# Shaping a minibinder against a PilZ domain protein

The starting design is a 68-residue helical minibinder that lies against a PilZ domain-containing protein from Gammaproteobacteria. Every structure and outcome here is a computed prediction, and none comes from an experiment.

Target sequence: MPASTNGLAVQERRKLERHHVSSSLEVFDLDTGEFLGRVVDLHTEGLMLLSERPIELYRGYTLQVNLPMIFDGMREILLDARSLWHRESLAGGQYWTGLHFTHLPDASRRCIERMVGSA

Starting design: SERVVRRAKRAVDRMVAAGESIHDVLAEVRRILDAAGESEEVYKLVALYAELQNFRHLGVGKKSKPPQ

Predicted complex (target, then binder):
């Protein structure tokens, strides 16, 4: 597999990554393995996702939310959610999606509560 | 730079709290970042932050639909 490294590009990506690290929770469709986007807002009833493509509305998903570190013995949170709305960003090229949790296991809920409360 | 980005974000926070339109907020972000010579990529990041703060101000994260 070819590796592409560039000293200047690496520095720019590290700057961008620093801006994202404190809020970077990557989200995957558990059934397909597809990367959907990253969490930009989180609470116990749902989340807002930022993605590179529009997310289908009113559809149920089983989501894997990867944590940036092991938290409460967990590396990811599993949950079910339904997409309620989406909107293209004003800057263009990205999409906001609001999802409501339809099933939130107790372990996932506790993890979210601690993450939100520690913020 | 982080200092300029923080200044732009503070302007966003102030303007959103004051109820200024998202378009006015983005224009101010553009002005601050252009004056400091920041890249378009930095503008896009702060613009996303601004739009998110506007959503939060309008309560979008707790509603089934975005604001009109």
């Amino acid at each position: 597999m070819p590796a592409s490294t560039n000293g200047l590009a690496v520095q720019e990506r590290r700057k961008l990554e620093r801006h994202h690290v404190s809020s970077s929770l990557e989200v995957f469709d558990l059934d397909t393995g597809e990367f959907l986007g990253r969490v930009v807002d989180l609470h116990t009833e749902g989340l807002m996702l930022l993605s590179e493509r529009p997310i289908e509305l009113y559809r149920g998903y089983t989501l894997q939310v990867n944590l940036p570190m092991i938290f409460d013995g967990m590396r990811e949170i599993l949950l079910d959610a339904r997409s309620l709305w989406h909107r293209e960003s004003l800057a263009g090229g990205q999409y906001w999606t609001g999802l409501h949790f339809t099933h939130l296991p107790d372990a996932s809920r506790r993890c979210i509560e601690r993450m939100v409360g520690s913020a | 730079s982080e200092r300029v980005v923080r200044r732009a974000k503070r302007a966003v926070d102030r303007m959103v709290a004051a109820g200024e339109s998202i378009h006015d907020v983005l224009a101010e972000v553009r002005r601050i970042l252009d004056a400091a010579g920041e890249s378009e990529e930095v503008y896009k990041l702060v613009a996303l932050y601004a739009e998110l703060q506007n959503f939060r101000h309008l309560g979008v994260g707790k509603k089934s639909k975005p604001p009109q």

The binder's third helix crosses the target's strands, with Leu48, Glu51, Leu52 and Phe55 gathered around target Trp96. From the second helix, Ile22 and Leu26 meet target Leu90 in a neighbouring loop. The binder ends in a looping tail, whose Val60 and Pro66 rest on target Trp85.

## Ser64Thr

Q: Is the Ser64Thr design predicted to outperform the starting design?

A: No, it is on par. In the tail, Ser64 only grazes target Leu84 and Trp85. Threonine settles against target Leu84 and His100 without evident benefit, so the start remains the working design.

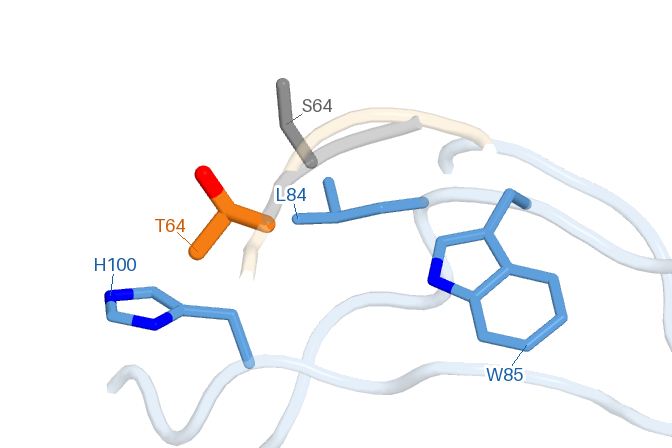
Ser64Thr, with the old side chain in gray, the new one in orange, and target Leu84, Trp85 and His100 in blue. These views use one predicted model apiece and draw its polar contacts as dashes; a bond that most other predictions lack is treated as absent in the text.

## Lys65Pro

Q: Does Lys65Pro make the modelled binder stickier?

A: Yes, stickier. Lysine merely brushes target Trp85, whereas proline lies against it. The pose shifts: binder Lys62 meets target His43, and binder Pro66 contacts target Arg87 and hydrogen-bonds to it through its own backbone. Binder Gly61 loses its backbone hydrogen bond to target His43. Proline restricts the backbone and pairs well with aromatic rings, so it may steady the tail. This becomes the working design.

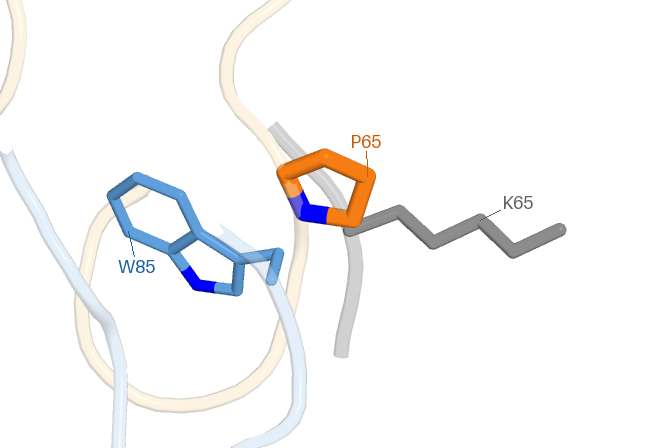
Lys65Pro beside target Trp85.

## Glu51Val

Q: Does Glu51Val damage predicted binding?

A: It does, severely. From the third helix, Glu51 nestles against target Ser89, Leu90 and Trp96, hydrogen-bonding to the Leu90 backbone and to Trp96. Valine's side chain cannot form these bonds, which may be why the design has no reliable placement on the target.

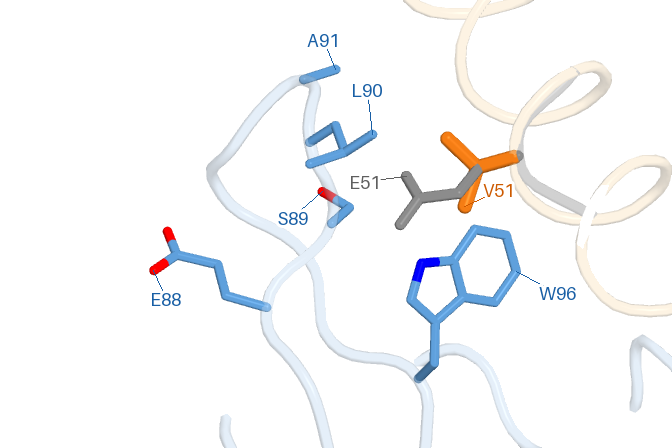
Glu51Val on the working design's pose, with target Ser89, Leu90 and Trp96.

## Pro67Tyr

Q: Is Pro67Tyr expected to outperform the working design?

A: No, it underperforms. Near the tail's tip, the backbone of Pro67 hydrogen-bonds to target Arg87. Tyrosine only skims target His100, the pose shifts, and binder Pro66 also loses its contact and hydrogen bond with Arg87. Proline probably holds this stretch in a shape that suits the arginine.

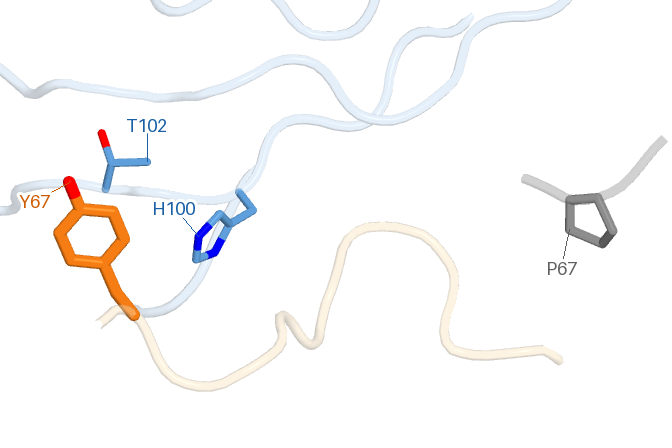
Pro67Tyr near target His100 and Thr102, with the earlier binder laid onto the new pose.

## Leu52Ile

Q: Does Leu52Ile make the binder stickier in the prediction?

A: No, far less sticky. Leu52, in the third helix, fits against target Val40 and Trp96, while the isoleucine design finds no trustworthy pose. The two residues are equal in size and both hydrophobic, so the cause may be isoleucine's branching next to the backbone, which alters the fit and suits a helix less well.

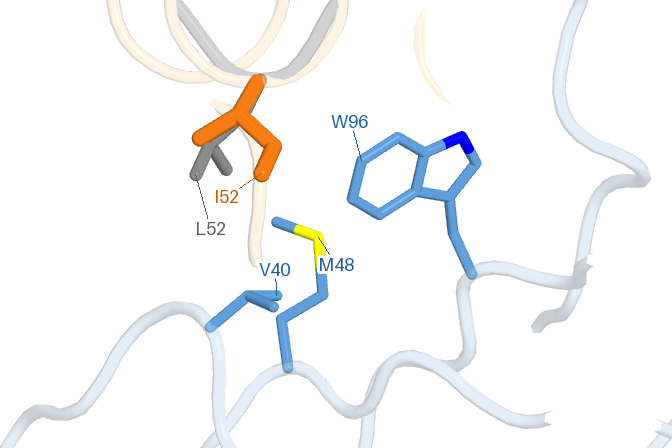
Leu52Ile on the working design's pose, with target Val40, Met48 and Trp96.

## Ser64Lys

Q: Does Ser64Lys harm computed binding?

A: It doesn't; predicted binding is stable. Lysine, like serine, makes only glancing contact with target Trp85. As with threonine, this tail side chain seems to matter little, and serine stays.

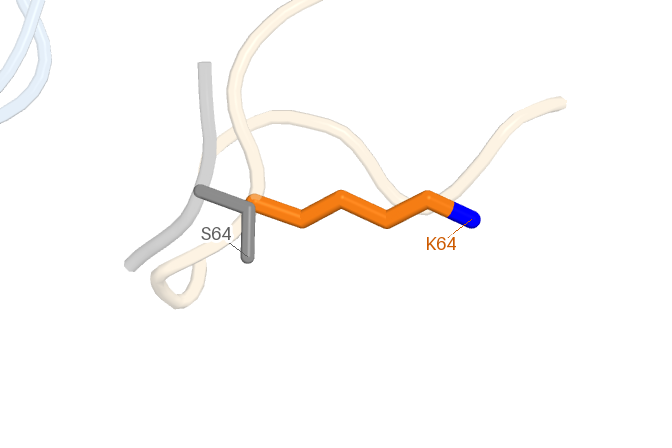
Ser64Lys, with the earlier binder laid onto the new pose and no target residue near enough to draw.

## Lys63Ile

Q: Is Lys63Ile predicted to bind better than the working design?

A: No, performance is on par. Lys63, in the tail, lightly touches target Leu84, Trp85 and His100. Isoleucine makes closer hydrophobic contact with Leu84, but brings no clear gain and is not kept.

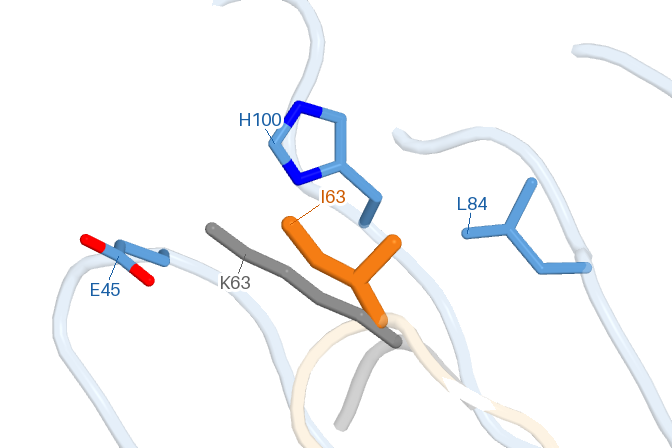
Lys63Ile with target Glu45, Leu84 and His100.

## Lys63Leu

Q: Is Lys63Leu expected to make the binder stickier?

A: No, about equally sticky. Leucine trades lysine's faint contacts for a seat against target His100. Neither hydrophobic replacement changes the outcome, which suggests a peripheral position, and lysine stays.

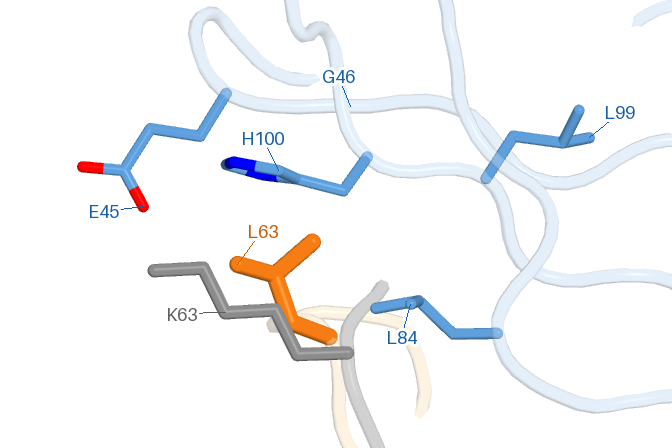
Lys63Leu with target Glu45, Leu84, Leu99 and His100.

## Phe55Val

Q: Does Phe55Val damage modelled binding?

A: It does; modelled binding suffers greatly. Phe55 extends from the third helix onto target Met48 and Trp96, both good partners for an aromatic ring. With valine, no dependable pose emerges, probably because it is too short to cover that surface.

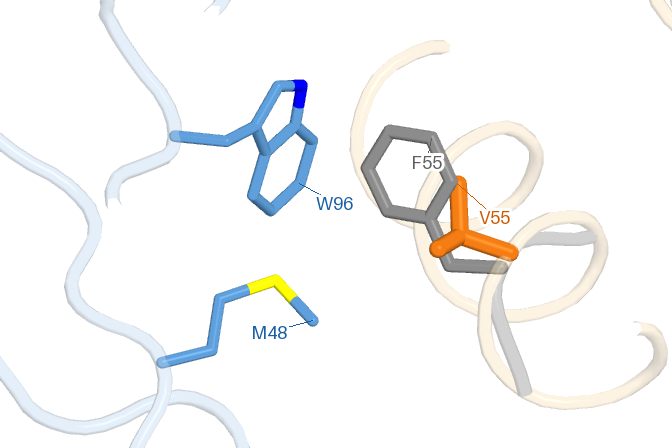
Phe55Val on the working design's pose, with target Met48 and Trp96.

## Arg56Asn

Q: Does the Arg56Asn design outperform the working design in predicted binding?

A: No, it falls far short. In the working design, Arg56 of the third helix hydrogen-bonds to the backbone of target Val40 and forms a salt bridge with target Asp41. The asparagine design cannot be placed with confidence, plausibly because it lacks arginine's reach and charge.

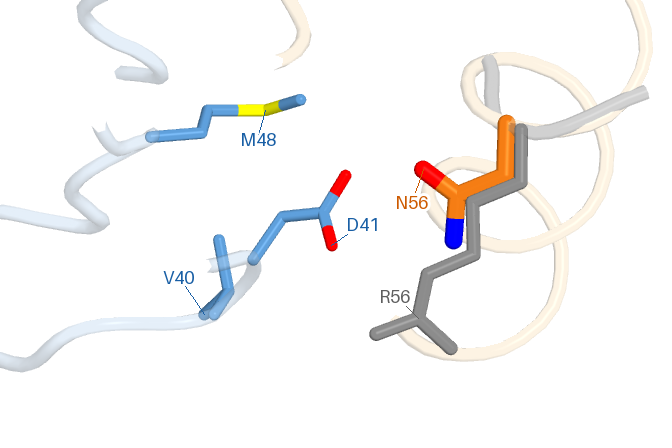
Arg56Asn on the working design's pose, with target Val40, Asp41 and Met48.

## Leu45Tyr

Q: Does Leu45Tyr make the modelled binder stickier?

A: No, it is about as sticky as before. Although position 45 belongs to the third helix, neither residue keeps a consistent contact with the target. Leucine is retained.

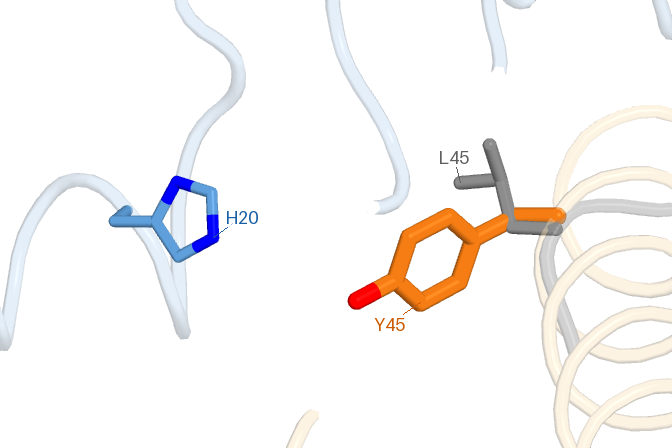
Leu45Tyr with target His20.

## Glu51Ser

Q: Is Glu51Ser predicted to damage binding?

A: Yes, heavily, and no reliable pose remains. Serine can form hydrogen bonds, but it is uncharged and probably too short to reach the target's Leu90 backbone and Trp96 as glutamate does. Polarity alone appears insufficient.

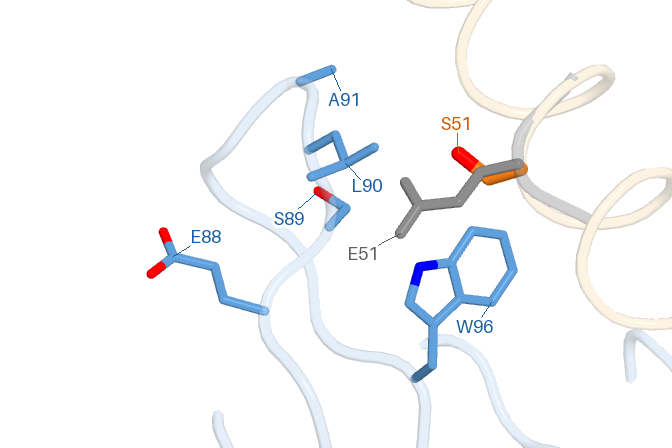
Glu51Ser on the working design's pose, with target Ser89, Leu90 and Trp96.

## Lys62Phe

Q: Is Lys62Phe expected to outperform the working design?

A: Yes, by a wide margin. In the tail, Lys62 forms a salt bridge with target Asp41 and leans on target His43. Phenylalanine gives up the bridge and lodges among target His43, Glu45, Gly46, Leu47, Leu99 and His100, while its backbone hydrogen-bonds to target Trp85. The ring seems to fill a hollow over the glycine, and burying it likely outweighs a surface charge pair. The working design now carries Lys62Phe/Lys65Pro.

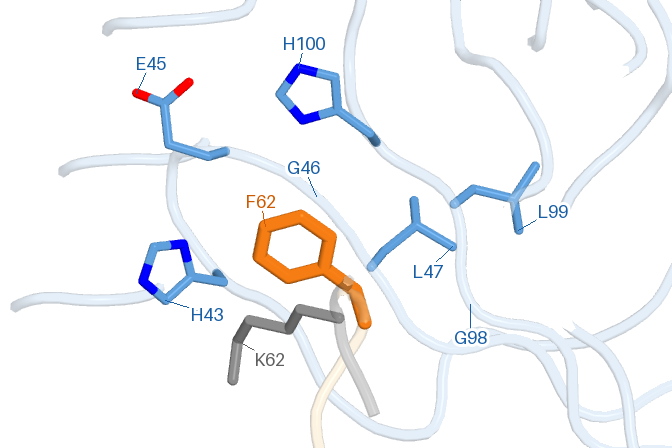
Lys62Phe with target His43, Glu45, Gly46, Leu47, Leu99 and His100.

## Leu48His

Q: Does Leu48His make the binder stickier in the prediction?

A: No, less sticky. Leu48, in the third helix, presses on target Leu50 and Trp96. Histidine keeps Trp96, meets target Gln94 and hydrogen-bonds to it and to target Ser89, but loses Leu50. The new bonds may not repay the cost of burying a more polar side chain.

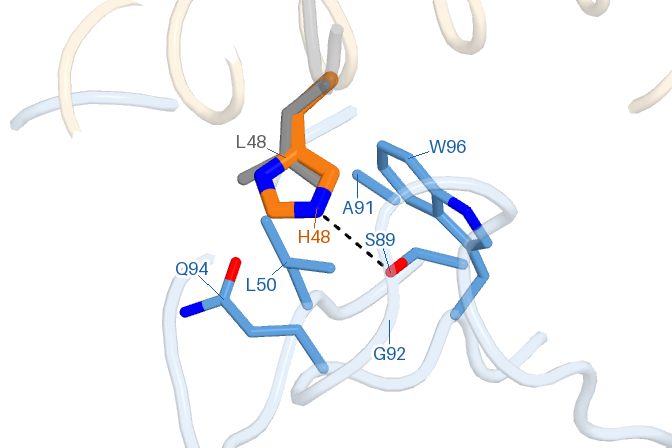
Leu48His with target Leu50, Ser89, Gln94 and Trp96.

## Val60Leu

Q: Does Val60Leu harm computed binding?

A: It does, greatly. Early in the tail, Val60 sits on target Trp85, whereas leucine holds no lasting contact. Binder Gly61 loses its backbone hydrogen bond to Trp85, and binder Leu52 leaves target Trp96. Gains between binder Lys44, Arg56 and Gln68 and target Ala91, Asp41 and Arg87, respectively, do not compensate. The longer side chain may fit poorly and unsettle its neighbours.

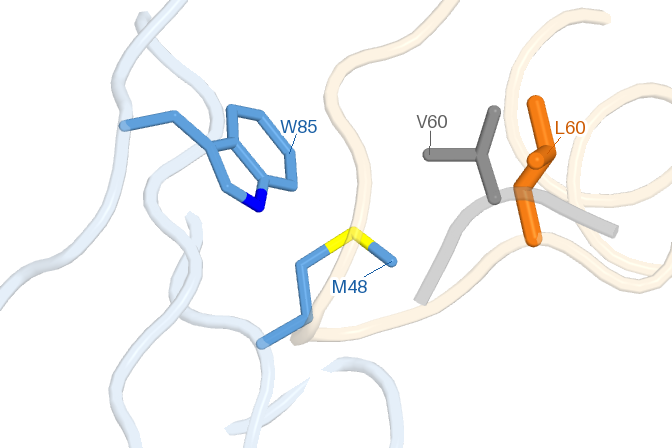
Val60Leu with target Met48 and Trp85.

## Glu51Phe

Q: Is Glu51Phe predicted to bind better than the working design?

A: No, far worse, and its placement is uncertain. The ring offers bulk but cannot reproduce glutamate's hydrogen bonds to the target's Leu90 backbone and Trp96. Together with valine and serine, it suggests that this position needs both reach and a hydrogen-bond acceptor.

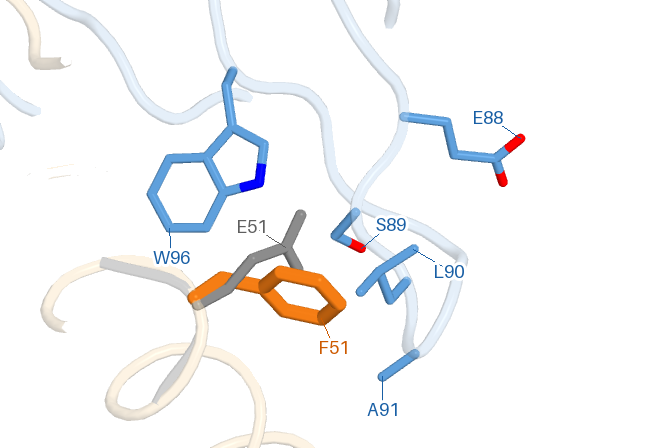
Glu51Phe on the working design's pose, with target Ser89, Leu90 and Trp96.

## Leu48Tyr

Q: Is Leu48Tyr expected to make the binder stickier?

A: No, about equally sticky. Tyrosine exchanges target Leu50 and Trp96 for target Ser89, Ala91 and Gln94, and hydrogen-bonds to the backbone of target Gly92. Binder Val60 and Gly61 lose their hold on target Trp85. Contact with Leu50 is therefore dispensable, and the larger ring may offset its losses better than histidine does. Leucine stays.

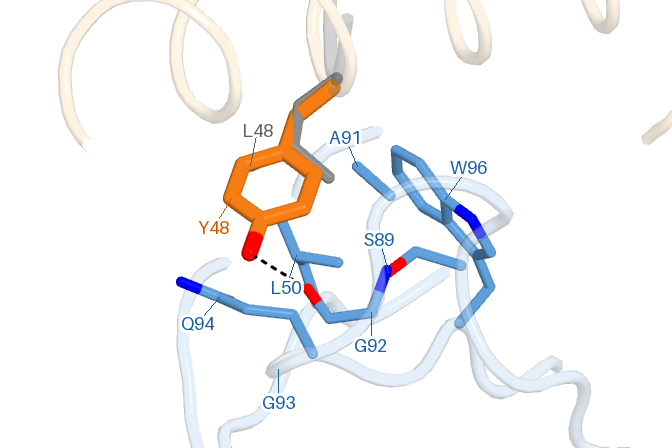
Leu48Tyr with target Leu50, Ser89, Ala91, Gly92, Gln94 and Trp96.

## The resulting design

The best design is Lys62Phe/Lys65Pro, which has a confidently modelled interface and is predicted to bind far better than the start.

Final sequence: SERVVRRAKRAVDRMVAAGESIHDVLAEVRRILDAAGESEEVYKLVALYAELQNFRHLGVGFKSPPPQ

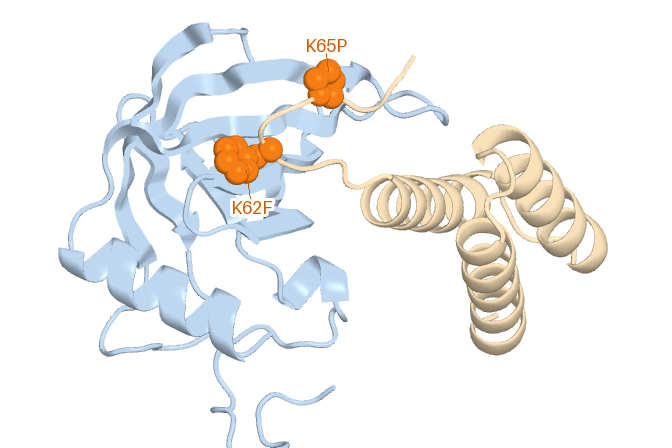
The whole final complex, with the target in pale blue, the binder in pale orange and the Lys62Phe/Lys65Pro side chains as orange spheres.

## What this target wants

The predictions favor a third helix fitted closely around target Trp96. Binder Glu51 supplies hydrogen bonds to that residue and the target's Leu90 backbone, binder Leu52 and Phe55 provide hydrophobic cover, and binder Arg56 reaches the backbone of target Val40. Position 48 accepts leucine or tyrosine more readily than histidine.

In the binder's tail, they favor compact Val60 and rigid Pro65 against target Trp85, an aromatic ring at 62 between target His43 and His100, and prolines at 66 and 67 presenting their backbone to target Arg87. Binder positions 45, 63 and 64 tolerate the replacements tried.

The predictions argue against replacing the glutamate at 51, shortening the side chains at 55 or 56, or putting tyrosine at 67. Even conservative replacements deserve caution where the fit is close, since isoleucine at 52 and leucine at 60 each sharply weaken predicted binding.